# Tuning an antibody Fv against the PpiC domain of SurA

An arginine in a loop, flanked by a glycine and a mostly hydrophobic stretch, was the landmark of this site on the PpiC domain of the chaperone SurA from Cupriavidus metallidurans. Structures and outcomes alike were computed rather than measured, with each effect read from a comparison of predicted interfaces.

Target: PTEFNVAQILVRVPEDASDAQKAQLKTKAEGLLKQVQGGADFAELAKANSEAPEASQGGSLGFREIGRLPAVFANAVVDLQPGAVVPEVLESANGFHVVKLVS

Starting Fv: VH: QVQLQQSGAELVRPGTSVKVSCKASGYTFTNYYIEWIKQRPGQGLEWIGVINPGSGNANYNEKFRVKATLTADKSSSTAYMQLSSLTSDDSAVYFCAREDTDYWGQGTLVTVSA VL: DIVMTQAAPSVPVTPGESVSISCRSSKSIDYNFFGGDLFWFLQRPGQSPQVLIYRASTLRSGVPDRFSGSGSGTAFTLRISRVEAEDVGVYYCMQDDALVLTFGSGTRLEIK

In silico complex, binder last:
């Protein structure tokens, strides 16, 4: 299938963030990744922590064609198994992302 | 600082091909799609297509599917657009832009002279 | 698929006055984090386009706040209050559905 159900937790980085602020926010995102890797419920962490619009829905983006995902997400999820979390924090213009392939 | 640096102006004859480059710096090249846009003199902006530099996959505006070929070289952080079977209608400035459209290359003028 | 229409090819304005530039899409634009976005660009003569507004109404960092965007669905407006000489150029709307970019035809802002 050409569609992926992806969920995220976004730690937003302001456009004018200093290098120190950016490093601090990356550390926050890495902490969230460690919690998910340790068995924390991804949807509940997203509701509590994500700064993306879909946070209240557990971070779910719904099903999307691979080409409708940001390149960094597309590249990270294409070889993942359903249910797996991308093993590293991903960076975009909006900030740092913890990303899960739901199905 | 993010920068997209395009290759220089090209003066070419009809029926030939040209390859325009777009070298990215200041960010992780494979994290963002690269868009290509055409602008004929005195006219508006026309989307050509997009490439995922990580996978090499490209999608094209149907108008340009035969005309343009998009590629990317991860080792040099450079995206390329080749235009084939050139005609005077292909004379334009060609821009590359990063997927969030905050960053554009400076443009490459292609002039097809009979 | 999507057609972006800017009905006015040019808009004259007196310096210090306000102006609005309209854009319509042939399909409703579905805003989301990864796509379905509406941008406004300014292209000054001889330059690359620059982003003014994204997500229809969010001002890009460094752009003066006399620029504002509004609208939803199929109808969008860029407003420039207290127009200055440096605002001269062509304004484009653009939709981005994460795969395809579609530009409007452009509206030239001319100082009277």
């Amino acid at each position: 299938p050409t569609e992926f159900n992806v969920a995220q937790i976004l730690v937003r980085v302001p456009e004018d963030a200093s290098d120190a602020q950016k490093a601090q926010l990356k550390t926050k995102a890495e902490g969230l990744l460690k919690q998910v890797q340790g068995g924390a419920d991804f949807a509940e962490l997203a509701k509590a922590n994500s700064e993306a619009p879909e946070a209240s829905q557990g971070g779910s983006l719904g099903f999307r064609e691979i080409g409708r995902l940001p390149a960094v997400f597309a590249n990270a999820v294409v070889d993942l198994q359903p249910g797996a979390v991308v093993p590293e924090v991903l960076e975009s213009a909006n900030g740092f992302h913890v990303v899960k392939l739901v199905s | 600082q993010v920068q997209l640096q395009q290759s220089g102006a090209e003066l070419v004859r009809p029926g030939t091909s040209v390859k325009v480059s777009c070298k990215a710096s200041g960010y992780t090249f494979t994290n963002y799609y690269i868009e290509w846009i055409k602008q004929r003199p005195g006219q508006g902006l026309e989307w050509i297509g997009v490439i995922n530099p990580g996978s090499g996959n490209a999608n094209y505006n149907e108008k340009f599917r035969v005309k343009a070929t998009l590629t990317a070289d991860k080792s040099s952080s450079t995206a390329y657009m080749q235009l084939s079977s050139l005609t005077s209608d292909d004379s334009a400035v060609y821009f590359c832009a990063r997927e969030d459209t905050d960053y554009w290359g400076q443009g490459t003028l292609v002039t097809v002279s009979a | 698929d999507i057609v972006m229409t800017q009905a006015a090819p040019s808009v004259p304005v007196t310096p210090g006055e306000s102006v609005s530039i309209s854009c319509r899409s042939s399909k409703s634009i579905d805003y989301n984090f990864f796509g379905g976005d509406l941008f406004w660009f300014l292209q000054r003569p001889g330059q690359s386009p620059q982003v003014l507004i994204y997500r229809a109404s969010t001002l890009r960092s460094g752009v003066p706040d006399r620029f504002s965007g509004s609208g939803s669905g199929t109808a969008f407006t860029l407003r420039i209050s207290r127009v200055e000489a440096e605002d001269v150029g062509v304004y484009y709307c653009m939709q981005d559905d994460a795969l395809v970019l579609t530009f409007g035809s452009g509206t030239r802002l001319e100082i009277k």

Binder residues carry HC (heavy chain) or LC (light chain), and all others belong to the target. Numbering is sequential along each chain, with no antibody scheme.

At the start, that arginine, R68, formed a salt bridge with LC D97. The first two HC loops reached target L69 to N75 as well as S92 and A93, LC F33 and LC F34 supplied aromatic packing, and LC R60 paired with target E15.

## Step 1: HC G54Y

HC G54Y ranked better than the starting design and was carried forward. The CDR-H2 glycine had only grazed target N75, whereas tyrosine packed against it, probably covering helix surface that glycine could not reach. HC E99 also gained a hydrogen bond to the A71 backbone, and LC F33 reached L61.

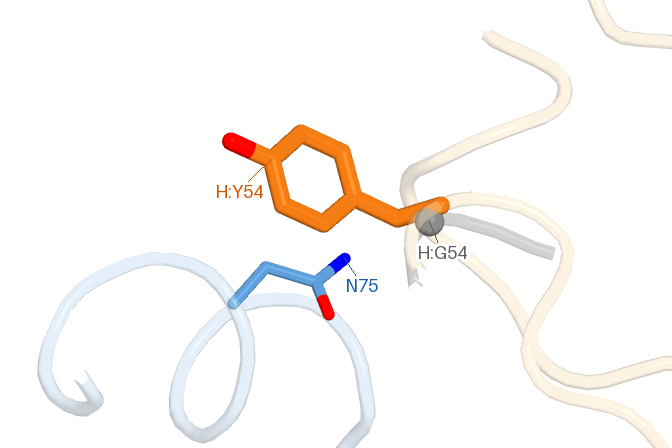
HC G54Y beside target N75, with the old side chain gray, the new one orange and the target blue. Dashes in these pictures mark polar contacts in a single prediction; the discussion ignores those that don't recur across predictions.

## Step 2: HC N52L

HC N52L underperformed the best design so far in silico and was dropped. Leucine traded a hydrogen bond to N75 for packing against I66, A71 and A74. The pose shifted and HC Y32 lost its bond to A93, so the hydrophobic contacts apparently did not repay the polar ones.

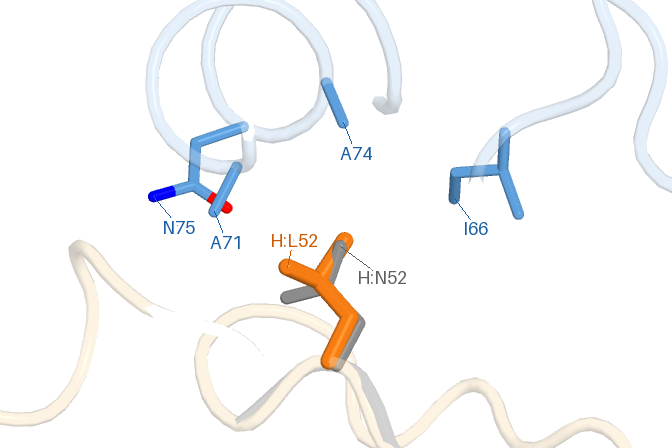
HC N52L near target I66, A71, A74 and N75, with the old binder overlaid on the new pose.

## Step 3: HC E99Y

HC E99Y brought a large predicted loss and was discarded. The CDR-H3 glutamate had hydrogen-bonded to the A71 backbone, an arrangement that a bulky, neutral ring might not reproduce. The variant had no reliable pose in which to check this.

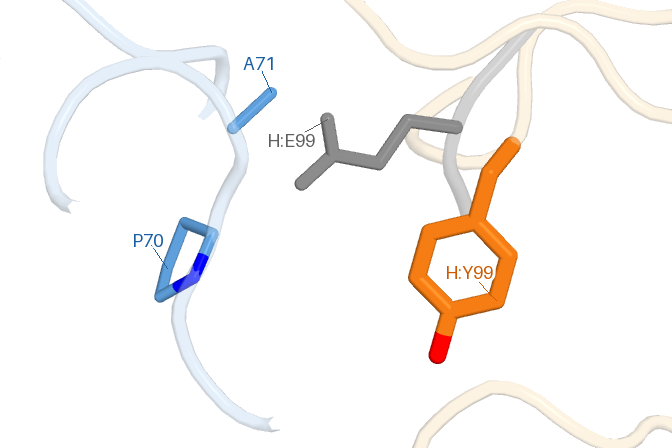
HC E99Y overlaid on the earlier pose, near target P70 and A71.

## Step 4: HC N52S and LC N32E

The calculation strongly disfavored HC N52S with LC N32E, and the pair was set aside. The Fv could not be placed with confidence. HC N52 had bonded to N75 while LC N32 had no stable contact, making the shorter serine a plausible but unproven cause.

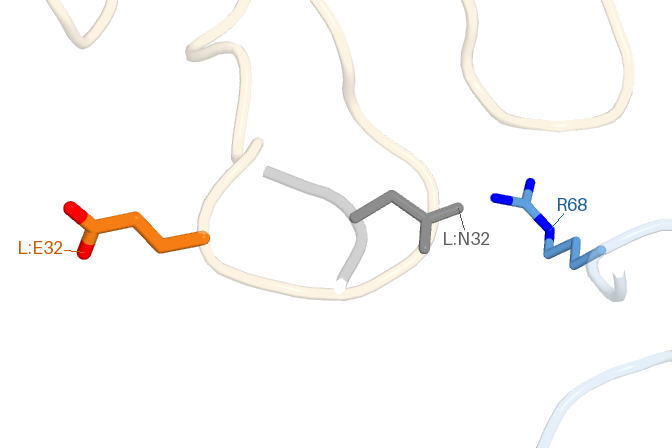
LC N32E overlaid on the earlier pose, near target R68.

## Step 5: HC Y32W/N52E and LC D97S

HC Y32W/N52E with LC D97S ranked far worse and was not kept. The HC mutations replaced hydrogen-bond partners of the A93 backbone and N75, while LC D97 had only brushed R68 at this stage. No dependable pose emerged, and the three effects could not be separated.

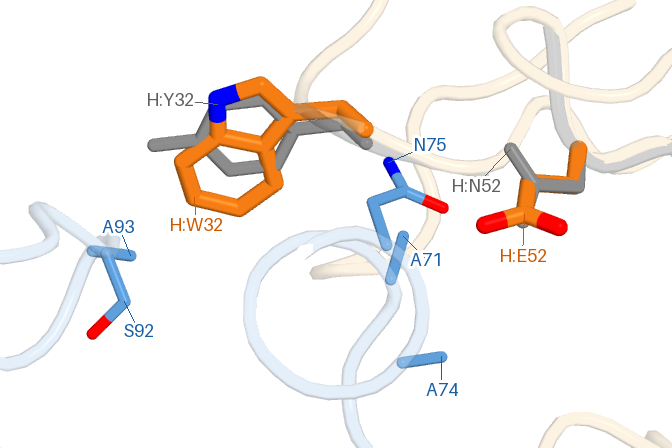
HC Y32W/N52E overlaid on the earlier pose, near target A71, N75, S92 and A93.

## Step 6: HC N31V/Y32V

HC N31V/Y32V was predicted to be severely damaging and was dropped. HC N31 had rested against V72, and HC Y32 had bonded to the A93 backbone. Valine's short, nonpolar side chain may have suited these CDR-H1 positions poorly, though the resulting pose was too uncertain to tell.

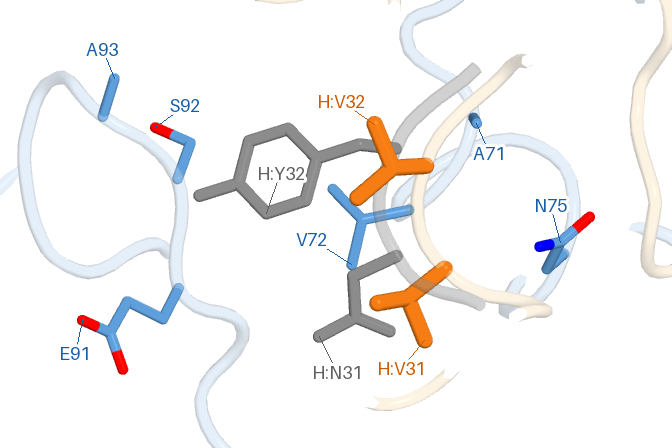
HC N31V/Y32V near target V72, N75, S92 and A93.

## Step 7: HC N52H and LC A98W/L99R

Combining HC N52H with LC A98W/L99R gave a predicted loss, so the step 1 design stayed. Histidine preserved the N75 hydrogen bond. In CDR-L3, tryptophan contacted L61 and R64 where alanine had met R68, and arginine lay against R68 and L69 where leucine had met G67 and R68. The pose shifted and CDR-H1 lost contacts with V72 and A93, perhaps to accommodate the extra bulk.

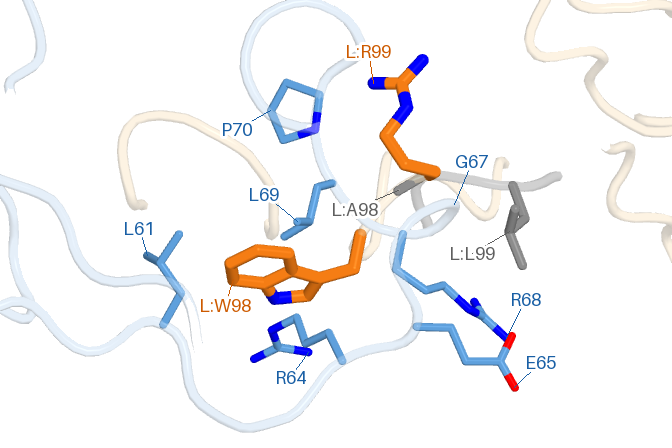
LC A98W/L99R near target L61, R64, G67, R68 and L69.

## Step 8: HC E99V and LC F33M

HC E99V with LC F33M ranked about the same and was not adopted. Neither new residue made a lasting contact, giving up the A71 backbone bond and the ring's packing against E54, L61 and R64. The Fv took a different pose, so the tie did not show that those contacts were dispensable in the original one.

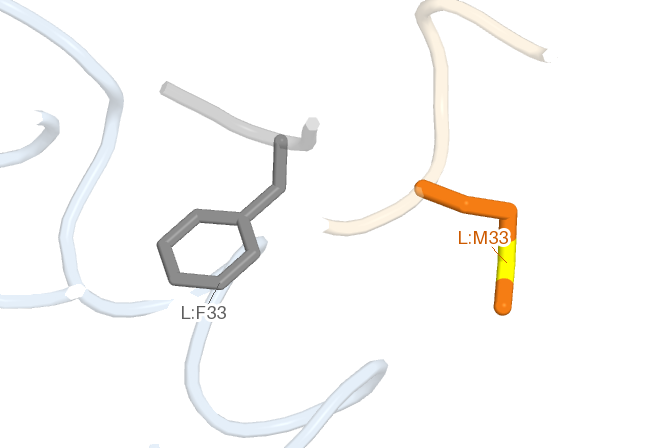
LC F33M with the old binder overlaid on the new pose and no target residue close enough to draw.

## Step 9: HC D102R

HC D102R produced a large predicted gain and became the best design so far. The CDR-H3 aspartate had scarcely reached A93, but arginine lay against E15 and formed a salt bridge with it. A long, positive side chain probably suited that acidic loop much better. Elsewhere, HC D100 gained packing against A93 and HC N31 lost it against V72.

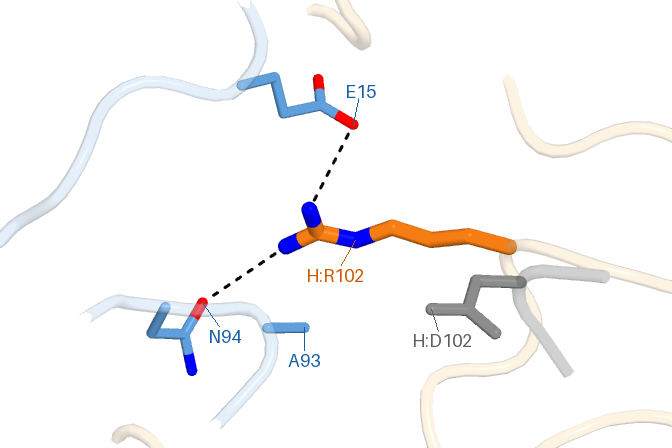
HC D102R near target E15, A93 and N94.

## Step 10: LC N32E/S61I

LC N32E/S61I outperformed the step 9 design in silico, and both mutations were kept. Isoleucine retained serine's contacts with E15, including the backbone hydrogen bond, and extended the packing to D16. LC Y54 also gained a bond to E15. LC N32 had grazed R64 and its replacement made no stable contact, so the contacts pointed to isoleucine without isolating its effect.

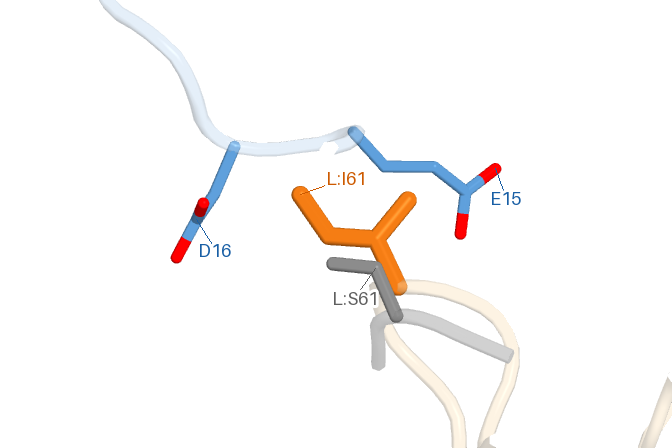
LC S61I beside target E15 and D16.

## Step 11: HC N59Q and LC D30N/D97E

HC N59Q with LC D30N/D97E was predicted to be tolerated, without displacing the best design so far. The longer glutamine turned a marginal contact with G67 into a bond to its backbone. LC E97 formed a salt bridge with R64 in place of aspartate's bonds to R68, possibly an even trade. LC position 30 stayed unengaged.

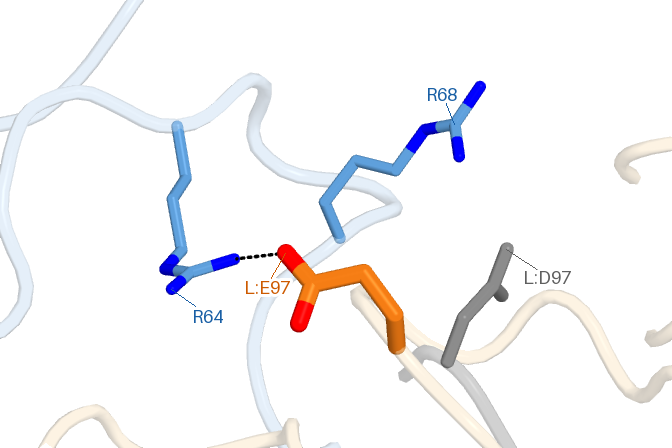
LC D97E near target R64 and R68.

## Step 12: HC R102Y and LC Y54F/L99V

HC R102Y with LC Y54F/L99V ranked far worse and was discarded. Target E15 lost both its salt bridge to HC R102 and its hydrogen bond to the framework residue LC Y54, although phenylalanine still packed there. Valine kept contact with R68 and added G67. The polar losses at E15 were the likeliest explanation, consistent with step 9.

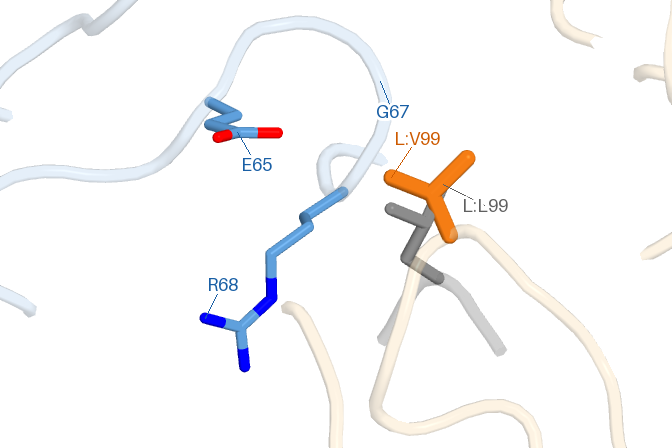
LC L99V near target E65, G67 and R68.

## Step 13: LC A98E

LC A98E left the ranking essentially unchanged and was not carried forward. Packing against R68 gave way to a backbone hydrogen bond, and LC F33 gained contacts with P70 and F73. However, LC D97 lost its salt bridge to R68, so the added acid seemed to rearrange contacts without net benefit.

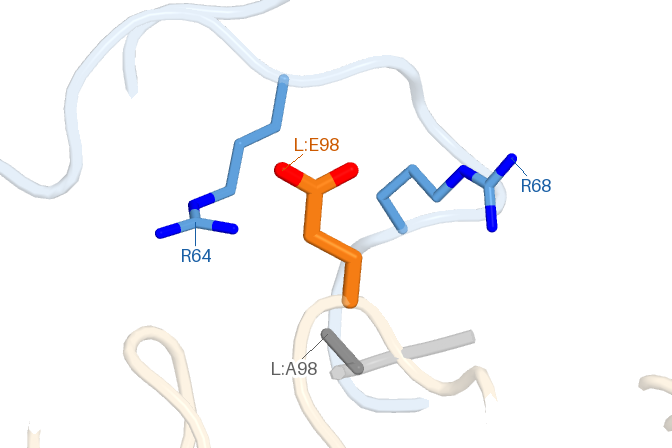
LC A98E near target R64 and R68.

## Step 14: HC T30S/Y33I and LC L99W

A large predicted loss ruled out HC T30S/Y33I with LC L99W. Serine kept the backbone bond to N75, and tryptophan kept contact with R68 while adding G67. The evident casualty was HC Y33, which had bonded to the L69 backbone and covered L69, P70 and A71. Isoleucine reached only A71, making it the leading suspect.

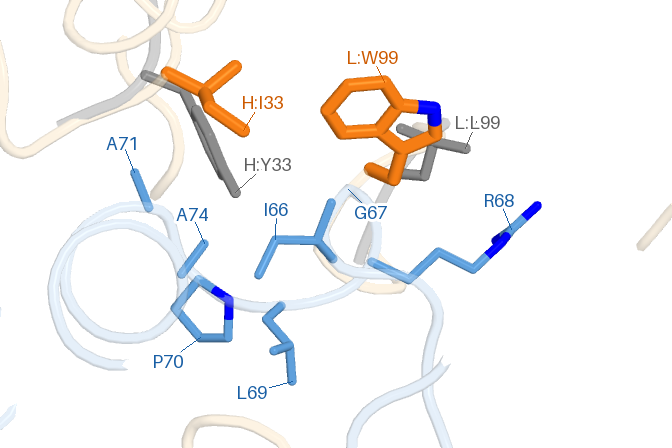
HC Y33I and LC L99W near target G67, R68, L69, P70 and A71.

## Step 15: HC N59Q and LC D30N

The calculation was indifferent to HC N59Q with LC D30N, and the step 10 design remained. Glutamine again bonded to the G67 backbone, LC N30 stayed unengaged, and LC A98 gained a backbone bond to R68. Since step 11 differed only by LC D97E, that mutation also appeared roughly neutral.

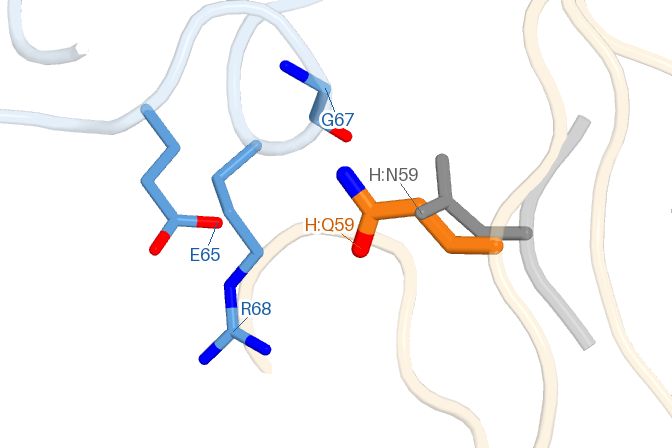
HC N59Q near target E65, G67 and R68.

## Step 16: HC E99M

HC E99M underperformed badly in silico and was dropped. Methionine has similar reach but no carboxylate to bond to the A71 backbone, and no trustworthy pose resulted. Together with the tyrosine and valine variants, this suggested that glutamate helped hold this particular pose.

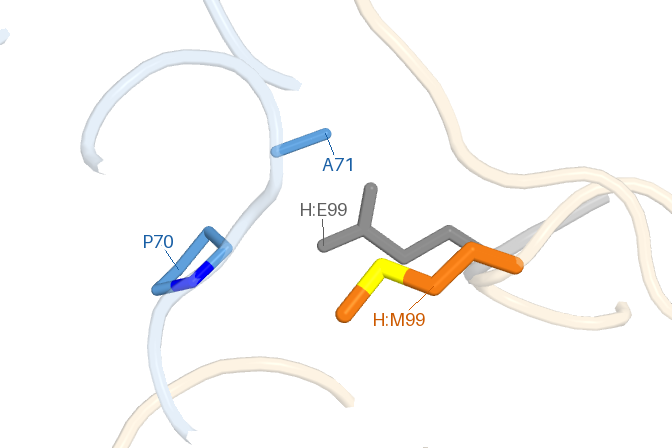
HC E99M near target P70 and A71.

## Step 17: HC Y32S/Y33F and LC R60W

HC Y32S/Y33F with LC R60W was strongly disfavored by the calculation and was not kept. Both tyrosine bonds to the target backbone disappeared, leaving serine grazing A71 and phenylalanine packed against A71 alone. Tryptophan touched E15 without the salt bridge, and LC Y54 and LC I61 lost their bonds there too. Any of these losses could have contributed.

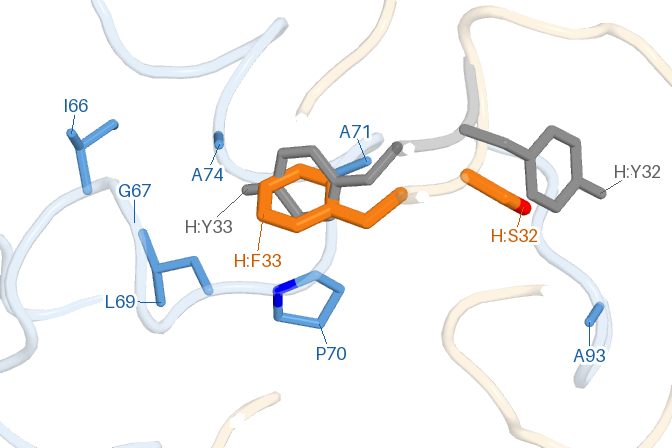
HC Y32S/Y33F near target L69, P70, A71 and A93.

## Step 18: LC D30N/G36N/R60H

LC D30N/G36N/R60H was predicted to be advantageous, and all three mutations were kept. Histidine replaced the salt bridge to E15 with a hydrogen bond, while LC positions 30 and 36 had no stable target contact before or after. These contacts did not explain the gain, and no single mutation could be credited.

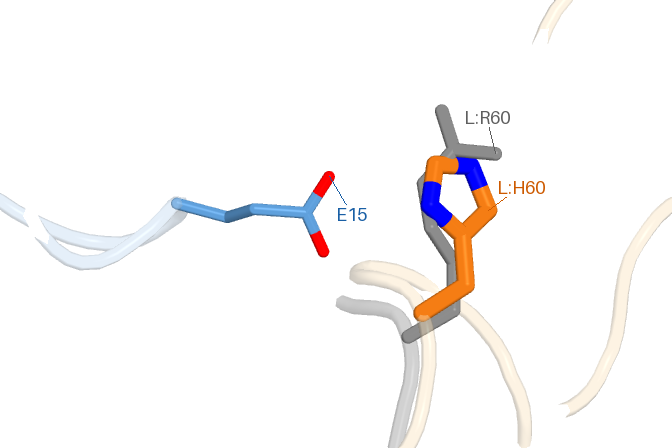
LC R60H beside target E15.

## The final design and what the target favored

The step 18 design was the overall best and ranked far better than the start, with a confidently predicted interface. It carried HC G54Y/D102R and LC D30N/N32E/G36N/R60H/S61I.

Final Fv: VH: QVQLQQSGAELVRPGTSVKVSCKASGYTFTNYYIEWIKQRPGQGLEWIGVINPYSGNANYNEKFRVKATLTADKSSSTAYMQLSSLTSDDSAVYFCAREDTRYWGQGTLVTVSA VL: DIVMTQAAPSVPVTPGESVSISCRSSKSINYEFFGNDLFWFLQRPGQSPQVLIYRASTLHIGVPDRFSGSGSGTAFTLRISRVEAEDVGVYYCMQDDALVLTFGSGTRLEIK

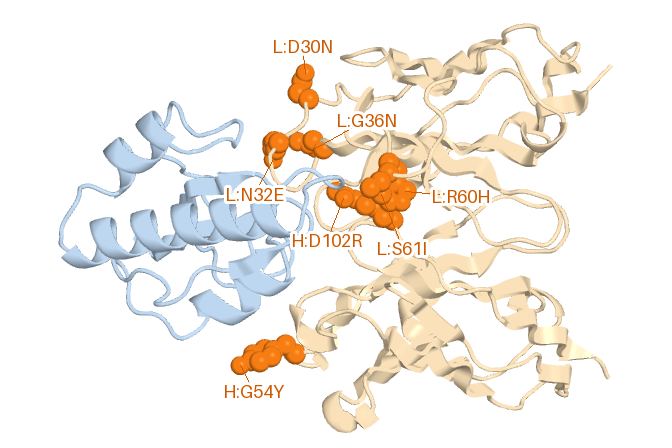
The final complex, with the target pale blue, the binder pale orange and side chains that differ from the start as orange spheres.

The predictions favored surrounding target E15 with positive charge and hydrogen-bond donors. Arginine at HC 102 had the clearest support, accompanied by LC Y54 and LC H60, with LC I61 packing against E15 and D16.

Along target L69 to N75, they favored side chains that combined packing with well-placed hydrogen bonds: tyrosine at HC 33, glutamate at HC 99, asparagine at HC 52 and tyrosine over glycine at HC 54. HC Y32 added a bond to the A93 backbone.

In the final model, LC F33 and LC F34 covered hydrophobic residues including L61, L69, P70 and F73. The acids LC E32 and LC D97 paired with R64 and R68 respectively, while LC A98 and LC L99 flanked R68. Another acid there, or an extra bond to G67, offered no predicted benefit.

The changes to avoid, by these predictions, were replacing HC N52 or HC E99, removing the CDR-H1 tyrosines, crowding CDR-L3 with large residues and stripping polar partners from E15. The last three warnings rested on combined mutations, so they applied more firmly to each region than to any single residue.